# Reading a nanobody's interface with an acetyltransferase, mutation by mutation

The target is an acetyltransferase from Gammaproteobacteria, possibly just one domain of it: MLLKESNGGHIVEIERYHDLCDPIKSHVEGCLEYGEELQDAELFEKSGLTFLSGEPLPRCWTDPHYRDHEIRSRARS

The starting binder is a nanobody: QVQLQESGGGLVQAGGSLRLSCKASGISLRNYLMTWYRQAPGKERELVALIDDYGQTFTVDSVKGRFTISRDNVQNTVYLEMNNLKPEDTAVYYCNAIDPDSSEEYWGQGTQVTVSS

Predicted structure:
Amino acid sequence: MLLKESNGGHIVEIERYHDLCDPIKSHVEGCLEYGEELQDAELFEKSGLTFLSGEPLPRCWTDPHYRDHEIRSRARS
Amino acid sequence: QVQLQESGGGLVQAGGSLRLSCKASGISLRNYLMTWYRQAPGKERELVALIDDYGQTFTVDSVKGRFTISRDNVQNTVYLEMNNLKPEDTAVYYCNAIDPDSSEEYWGQGTQVTVSS
């Protein structure tokens, strides 16, 4: 999945999806894309990322207090 | 063997409706990040809608209020309900599944949607 940095508009390819959807995780691992070349993986603050359209990520992915108002569990594998 | 199979595409007049299906075998979609993409001729593949492993949904602004993504764990199928279709929605629609824990990614072969004016 390609996301975009809010500042500067750089493209980030997400590497670790476990953290993307978990609101407790403030960062996600991705690679900056420069031209046709991906950089080494690094951590990106999710609050600084948008979809390519410029739309913000869902609050249920980015707000660490989201679960303060409800009980939510992930299905176990 | 993991497989995703899209169906439900076709030719429809503007203002019409279609429901796309993405049926999985070899995996249970319950805990997957499921995404619909589309690719129009001469354009890059673009994200349309997603449903995450927590069941949260997102749709891009260009289809918001017209398209709805859902998941049926009993049928092991993800749907894209498309209403008030426009000629601009004409594309091949692809189903994508990502296991958030392993980051393994799967793609369907795509289904053609054509909206005539």

The site combines helical residues of the target, including Tyr17, His18, Cys21, Trp61 and Arg67, with loop residues such as Glu15, Phe51 and Glu55. The nanobody meets it with all three of its binding loops, the CDRs, and with framework residue Asp61. Numbering is sequential along each chain and follows no antibody scheme.

Every structure and binding effect here is a model prediction, not an experimental measurement. Each trial mutates the best design so far, called the reference, and is compared with it.

## Trial 1: Tyr54→Phe and Phe58→Val

Together, Tyr54→Phe and Phe58→Val in CDR2 are predicted to be harmless but no improvement, so the reference stays. Tyr54 rests against the target's Cys21, Arg67 and Arg74, whereas Phe54, lacking the hydroxyl, finds no lasting contact. Val58 still reaches the target's Phe51 and Pro58 but loses Glu55, which the binder's Val60 picks up, perhaps in partial compensation.

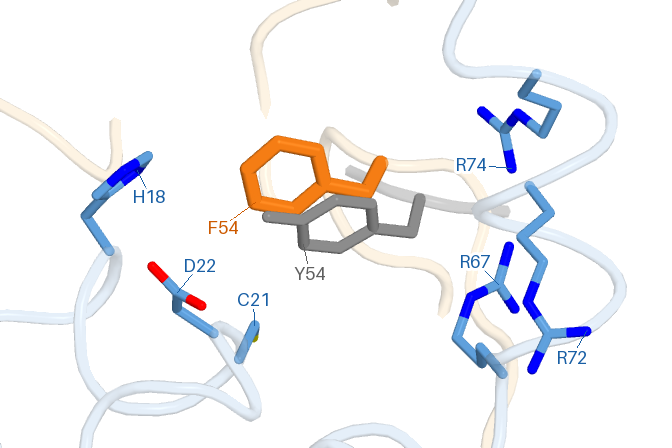
Tyr54→Phe near the target's Cys21, Arg67 and Arg74, with the old side chain gray, the new one orange and target residues blue. Only one of the repeated predictions is pictured each time, with dashes for its possible hydrogen bonds; the discussion ignores those that don't recur across predictions.

## Trial 2: Leu50→Trp, Asp53→Asn and Thr59→Ser

The CDR2 mutations Leu50→Trp, Asp53→Asn and Thr59→Ser are computed to be strongly unfavorable and are dropped. The model cannot place this variant reliably. In the reference, Leu50 sits against the target's Phe51 and Trp61, while Asp53 and Thr59 only graze the target. Crowding by tryptophan is a plausible cause, though this trial does not isolate it.

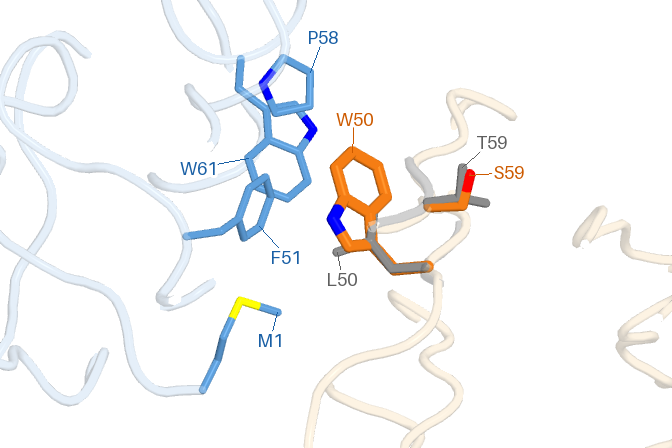
Leu50→Trp and Thr59→Ser overlaid on the reference pose, near the target's Phe51, Pro58 and Trp61.

## Trial 3: Ile98→Thr, Pro100→Thr and Ser103→Arg

With Ile98→Thr, Pro100→Thr and Ser103→Arg in CDR3, the nanobody is far less likely to bind, by the model, and the reference stands. Ile98 and Pro100 originally cover the target's Tyr17, Pro100 makes a backbone hydrogen bond with His18, and Ser103 bonds to the backbone of Glu15. The variant has no dependable pose. Polar threonines may suit the aromatic ring poorly, or arginine may be too long.

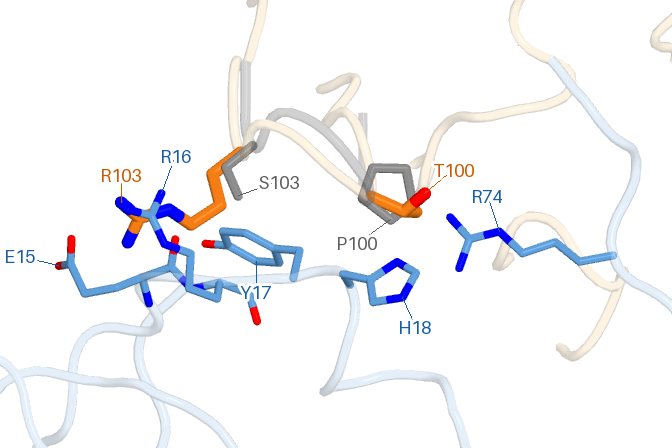
Ser103→Arg and Pro100→Thr overlaid on the reference pose, beside the target's Glu15, Tyr17 and His18.

## Trial 4: Thr59→Ser

On its own, Thr59→Ser is computed to be neutral and is not kept. Either side chain merely brushes the target's Glu55. Elsewhere, the binder's Gln56 gains a hydrogen bond to Tyr66, while Pro100 loses Tyr17 and Ser103 loses Glu15. The result points to the other two mutations as the likelier trouble in trial 2.

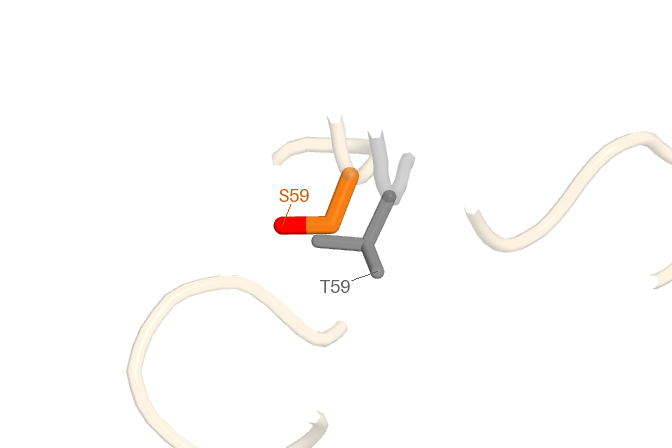
Thr59→Ser, with no target residue close enough to be drawn.

## Trial 5: Tyr54→Asp, Phe58→Leu and Ser103→Tyr

Combining Tyr54→Asp, Phe58→Leu and Ser103→Tyr is predicted to weaken binding, so none is retained. The mutations remove the rings that meet the target's Arg67 and Phe51, and put a bulky ring where serine bonds to Glu15. Aspartate might seem a natural partner for the target's arginines, but no convincing pose emerges, and the three effects cannot be separated.

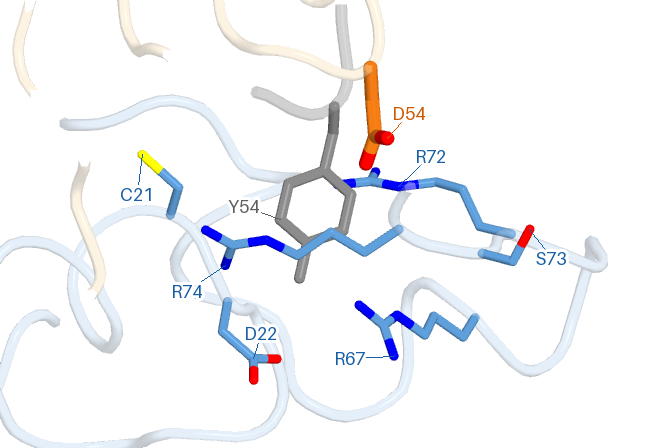
Tyr54→Asp overlaid on the reference pose, near the target's Cys21, Arg67 and Arg74.

## Trial 6: Leu33→Met, Leu50→Lys and Thr59→Lys

The model predicts that Leu33→Met, Leu50→Lys and Thr59→Lys are very harmful together, leaving the reference in place. In that reference, CDR1's Leu33 lies against the target's Tyr17, and Leu50 against Phe51 and Trp61. The variant's pose is uncertain, but burying lysine's charge in this hydrophobic patch would probably be costly.

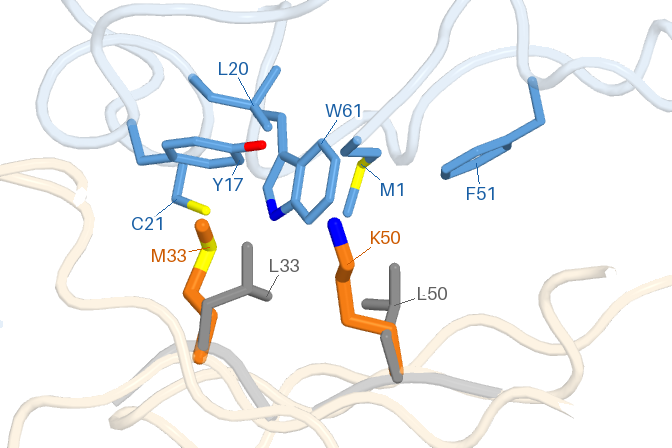
Leu33→Met and Leu50→Lys overlaid on the reference pose, near the target's Tyr17, Phe51 and Trp61.

## Trial 7: Leu33→Phe

Leu33→Phe is predicted to strengthen binding and becomes the reference. Leucine touches only the target's Tyr17, while phenylalanine also reaches Met1, Leu20, Cys21 and Trp61. The broader ring appears to fill a hydrophobic hollow, enough to outweigh the loss of the backbone hydrogen bond between the binder's Pro100 and the target's His18.

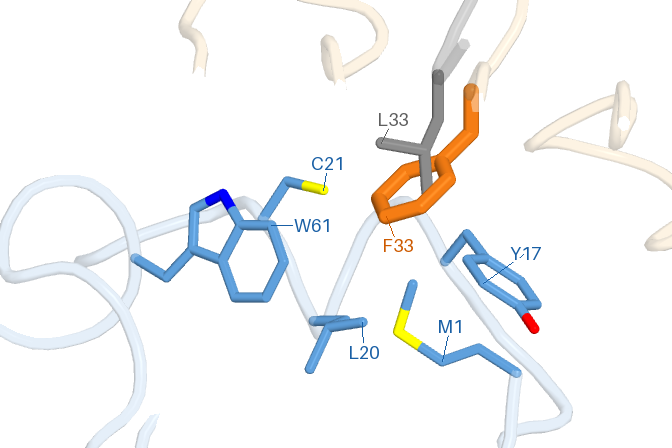
Leu33→Phe among the target's Met1, Tyr17, Leu20, Cys21 and Trp61.

## Trial 8: Pro100→Trp

Pro100→Trp is computed to be unfavorable, and proline stays. Tryptophan keeps proline's contact with the target's His18 and restores the backbone hydrogen bond. However, the binder's Asp52 and Tyr54 both lose Cys21, with Tyr54 now touching Arg74. A local gain from a large side chain may come at the price of a poorer fit in another loop.

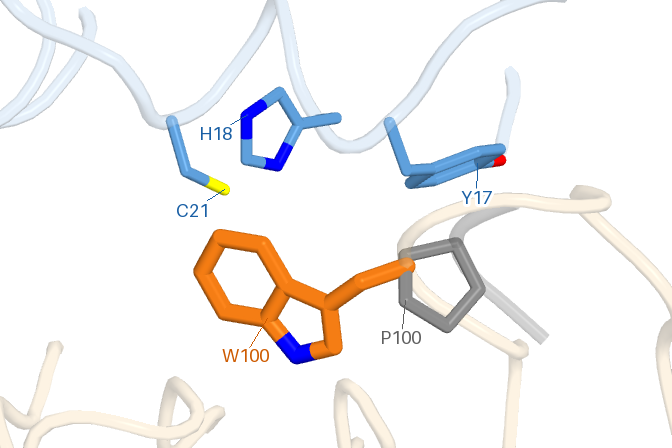
Pro100→Trp beside the target's Tyr17, His18 and Cys21.

## Trial 9: Leu50→Ser

Leu50→Ser alone makes the nanobody far less likely to bind, by the model, and is discarded. Without leucine against the target's Phe51 and Trp61, no reliable pose is found. Alongside the tryptophan and lysine variants, this suggests that position 50 needs a side chain that is both nonpolar and medium-sized.

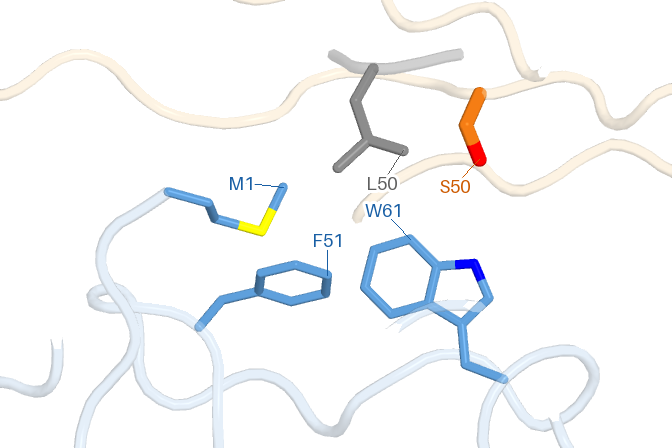
Leu50→Ser overlaid on the reference pose, near the target's Met1, Phe51 and Trp61.

## Trial 10: Phe58→Trp, Asp101→Tyr and Ser103→Asn

As a set, Phe58→Trp, Asp101→Tyr and Ser103→Asn are predicted to be helpful, and all enter the reference. Trp58 meets the same target residues as phenylalanine, Phe51 and Pro58, with a broader ring. Tyr101, like aspartate, touches and hydrogen-bonds to His18. Asn103 preserves the bond to Glu15's backbone and also nestles against that residue, while the binder's Pro100 regains its backbone bond with His18. Larger side chains that keep their partners may fit more snugly, but no single mutation can claim the gain.

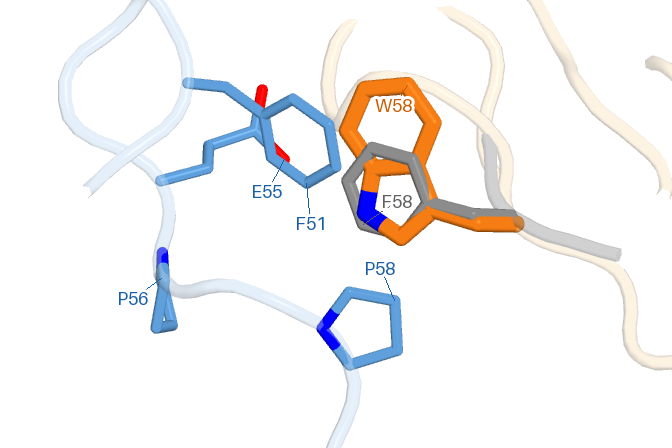
Phe58→Trp near the target's Phe51, Glu55, Pro56 and Pro58.

## Trial 11: Phe33→Leu and Pro100→Ile

The pair Phe33→Leu and Pro100→Ile is computed to be favorable and is carried forward. Leu33 gives up the target's Met1 but holds Tyr17, Cys21 and Trp61, a wider reach than it had at the start. Ile100 matches proline, touching Tyr17 and His18 and keeping the backbone bond. These contacts do not explain the gain, though undoing trial 7 shows that phenylalanine is dispensable in this setting.

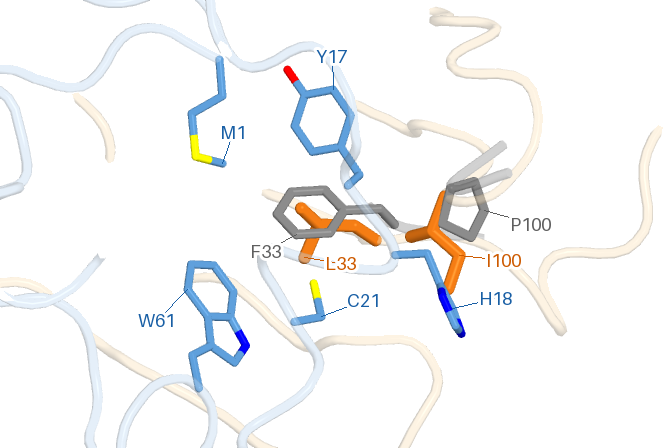
Phe33→Leu and Pro100→Ile near the target's Met1, Tyr17, His18, Cys21 and Trp61.

## Trial 12: Asn103→Gly

Asn103→Gly is predicted to weaken binding sharply, so asparagine remains. In the reference, it hydrogen-bonds to the target's Glu15 backbone and leans on Tyr17. With glycine, the nanobody adopts a different pose, in which position 103 only skims Phe51. The side chain seems to anchor CDR3, and glycine's flexibility may loosen the loop further.

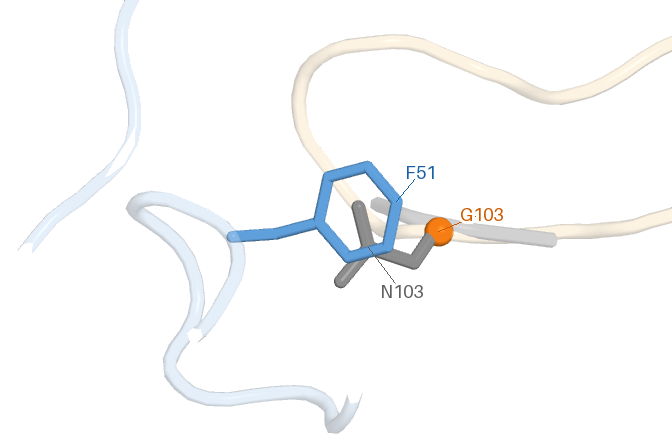
Asn103→Gly near the target's Phe51, with the earlier binder overlaid on the variant's pose.

## Trial 13: Asp53→Glu, Tyr54→Ser and Tyr101→Ile

Taken together, Asp53→Glu, Tyr54→Ser and Tyr101→Ile are computed to be highly unfavorable and are set aside. The pose shifts, with position 53 still only grazing the target's Cys21. Tyr54 lies against Arg67 and Glu70 and hydrogen-bonds to the latter, but serine makes no consistent contact. Ile101 scarcely reaches His18, on which Tyr101 rests. Losing both tyrosines probably matters, though their shares are unknown.

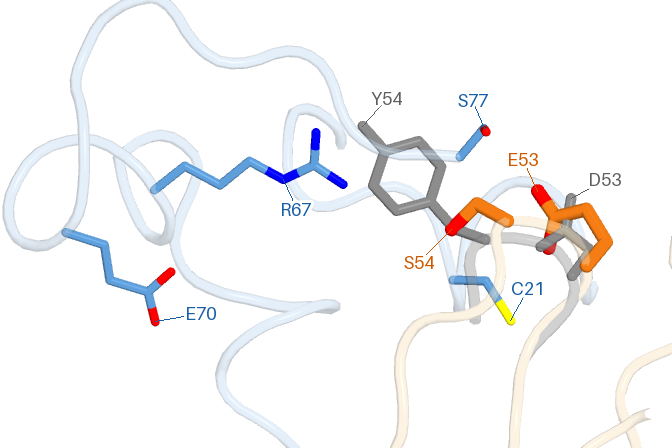
Tyr54→Ser and Asp53→Glu near the target's Cys21, Arg67 and Glu70.

## Trial 14: Asp52→Tyr

The CDR2 mutation Asp52→Tyr is predicted to be very harmful, and the reference is unchanged. Aspartate touches the target's Cys21 and hydrogen-bonds to Trp61. With tyrosine the model settles on no trustworthy pose, possibly because the ring is too large for this space.

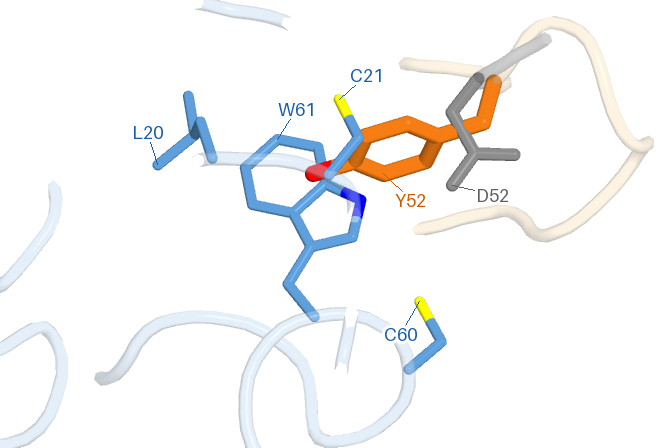
Asp52→Tyr overlaid on the reference pose, near the target's Leu20, Cys21, Cys60 and Trp61.

## Trial 15: Arg30→Ile, Asp52→Pro and Ser102→Glu

With Arg30→Ile, Asp52→Pro and Ser102→Glu, the nanobody is more likely to bind, by the model, and this becomes the reference. Positions 30 and 102 have no persistent target contact before or after. Pro52 trades Cys21 and the Trp61 hydrogen bond for contact with the target's Cys60. The binder's Tyr54 and Gln56 both engage Tyr66, the latter through a backbone hydrogen bond, while Leu33 loses Tyr17 and Cys21 and framework residue Leu47 loses Met1.

Compact proline may reshape CDR2, although the other mutations could contribute indirectly. Since the Trp61 bond proves dispensable here, bulk looks the likelier problem in trial 14.

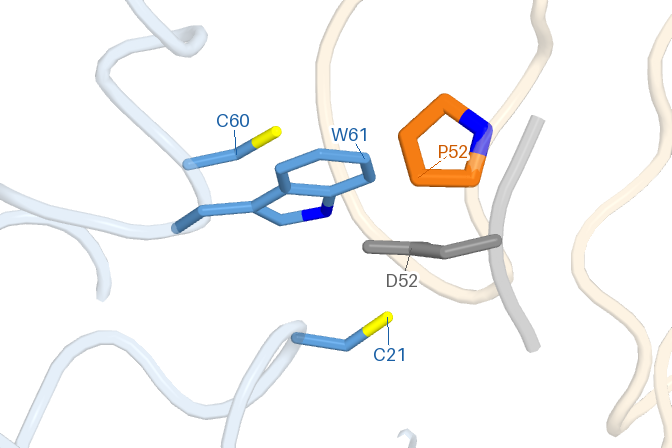
Asp52→Pro near the target's Cys21, Cys60 and Trp61.

## Trial 16: Ile100→Val

Ile100→Val is predicted to leave binding about the same, so isoleucine stays. The shorter valine keeps the target's Tyr17 and the backbone bond with His18, but no longer packs against His18. The binder's Leu47 regains Met1, while Asn103 slips off Tyr17. Either branched side chain appears adequate.

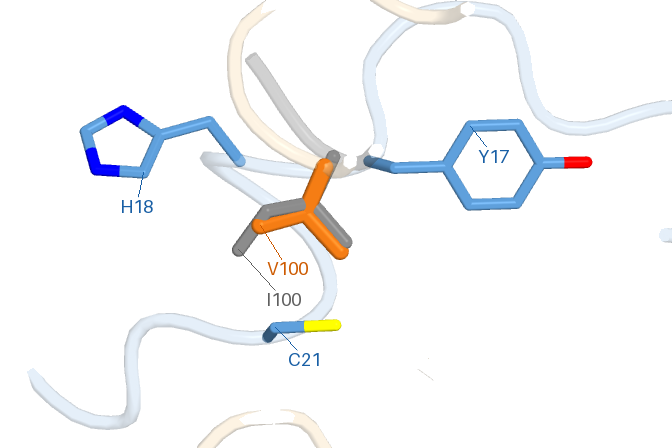
Ile100→Val beside the target's Tyr17, His18 and Cys21.

## The resulting design

The best design overall comes from trial 15: QVQLQESGGGLVQAGGSLRLSCKASGISLINYLMTWYRQAPGKERELVALIPDYGQTWTVDSVKGRFTISRDNVQNTVYLEMNNLKPEDTAVYYCNAIDIYENEEYWGQGTQVTVSS

It carries Arg30→Ile, Asp52→Pro, Phe58→Trp, Pro100→Ile, Asp101→Tyr, Ser102→Glu and Ser103→Asn. It is predicted to bind far better than the starting nanobody, with a confidently modelled interface.

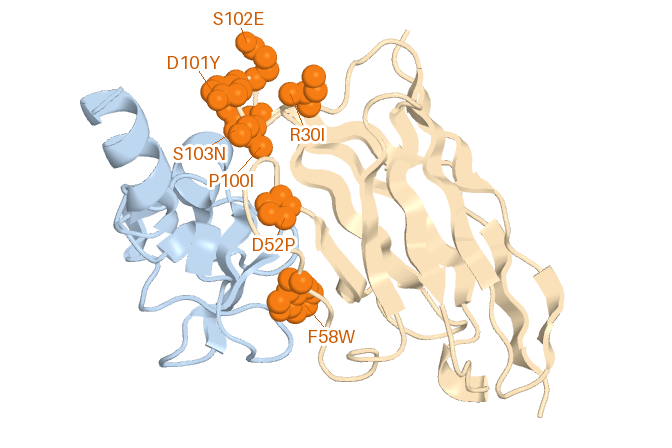
The final complex, with the target pale blue, the binder pale orange and side chains that differ from the start as orange spheres.

## What this target wants

The predictions favor hydrophobic cover for the target's Phe51 and Trp61. The binder's Leu50 touches both, supported by Leu33 on Trp61 and by Leu47 and Trp58 on Phe51. Position 33 also accepts phenylalanine, but every variant replacing Leu50 fares much worse.

Around the target's Tyr17 and His18, the model favors Ile98, isoleucine or valine at 100, Tyr101, and a modest polar side chain at 103. In the final design, Asn103 bonds to the backbone of Tyr17. In CDR2, compact Pro52 fits against the target's Cys60, and Tyr54 lies along Tyr66 and Arg67, though the support for both comes from combined mutations.

The predictions argue against serine at 50, tyrosine at 52, tryptophan at 100 and glycine at 103, each tested alone. Less directly, they also discourage bulk or charge at 50 and small polar residues at 54.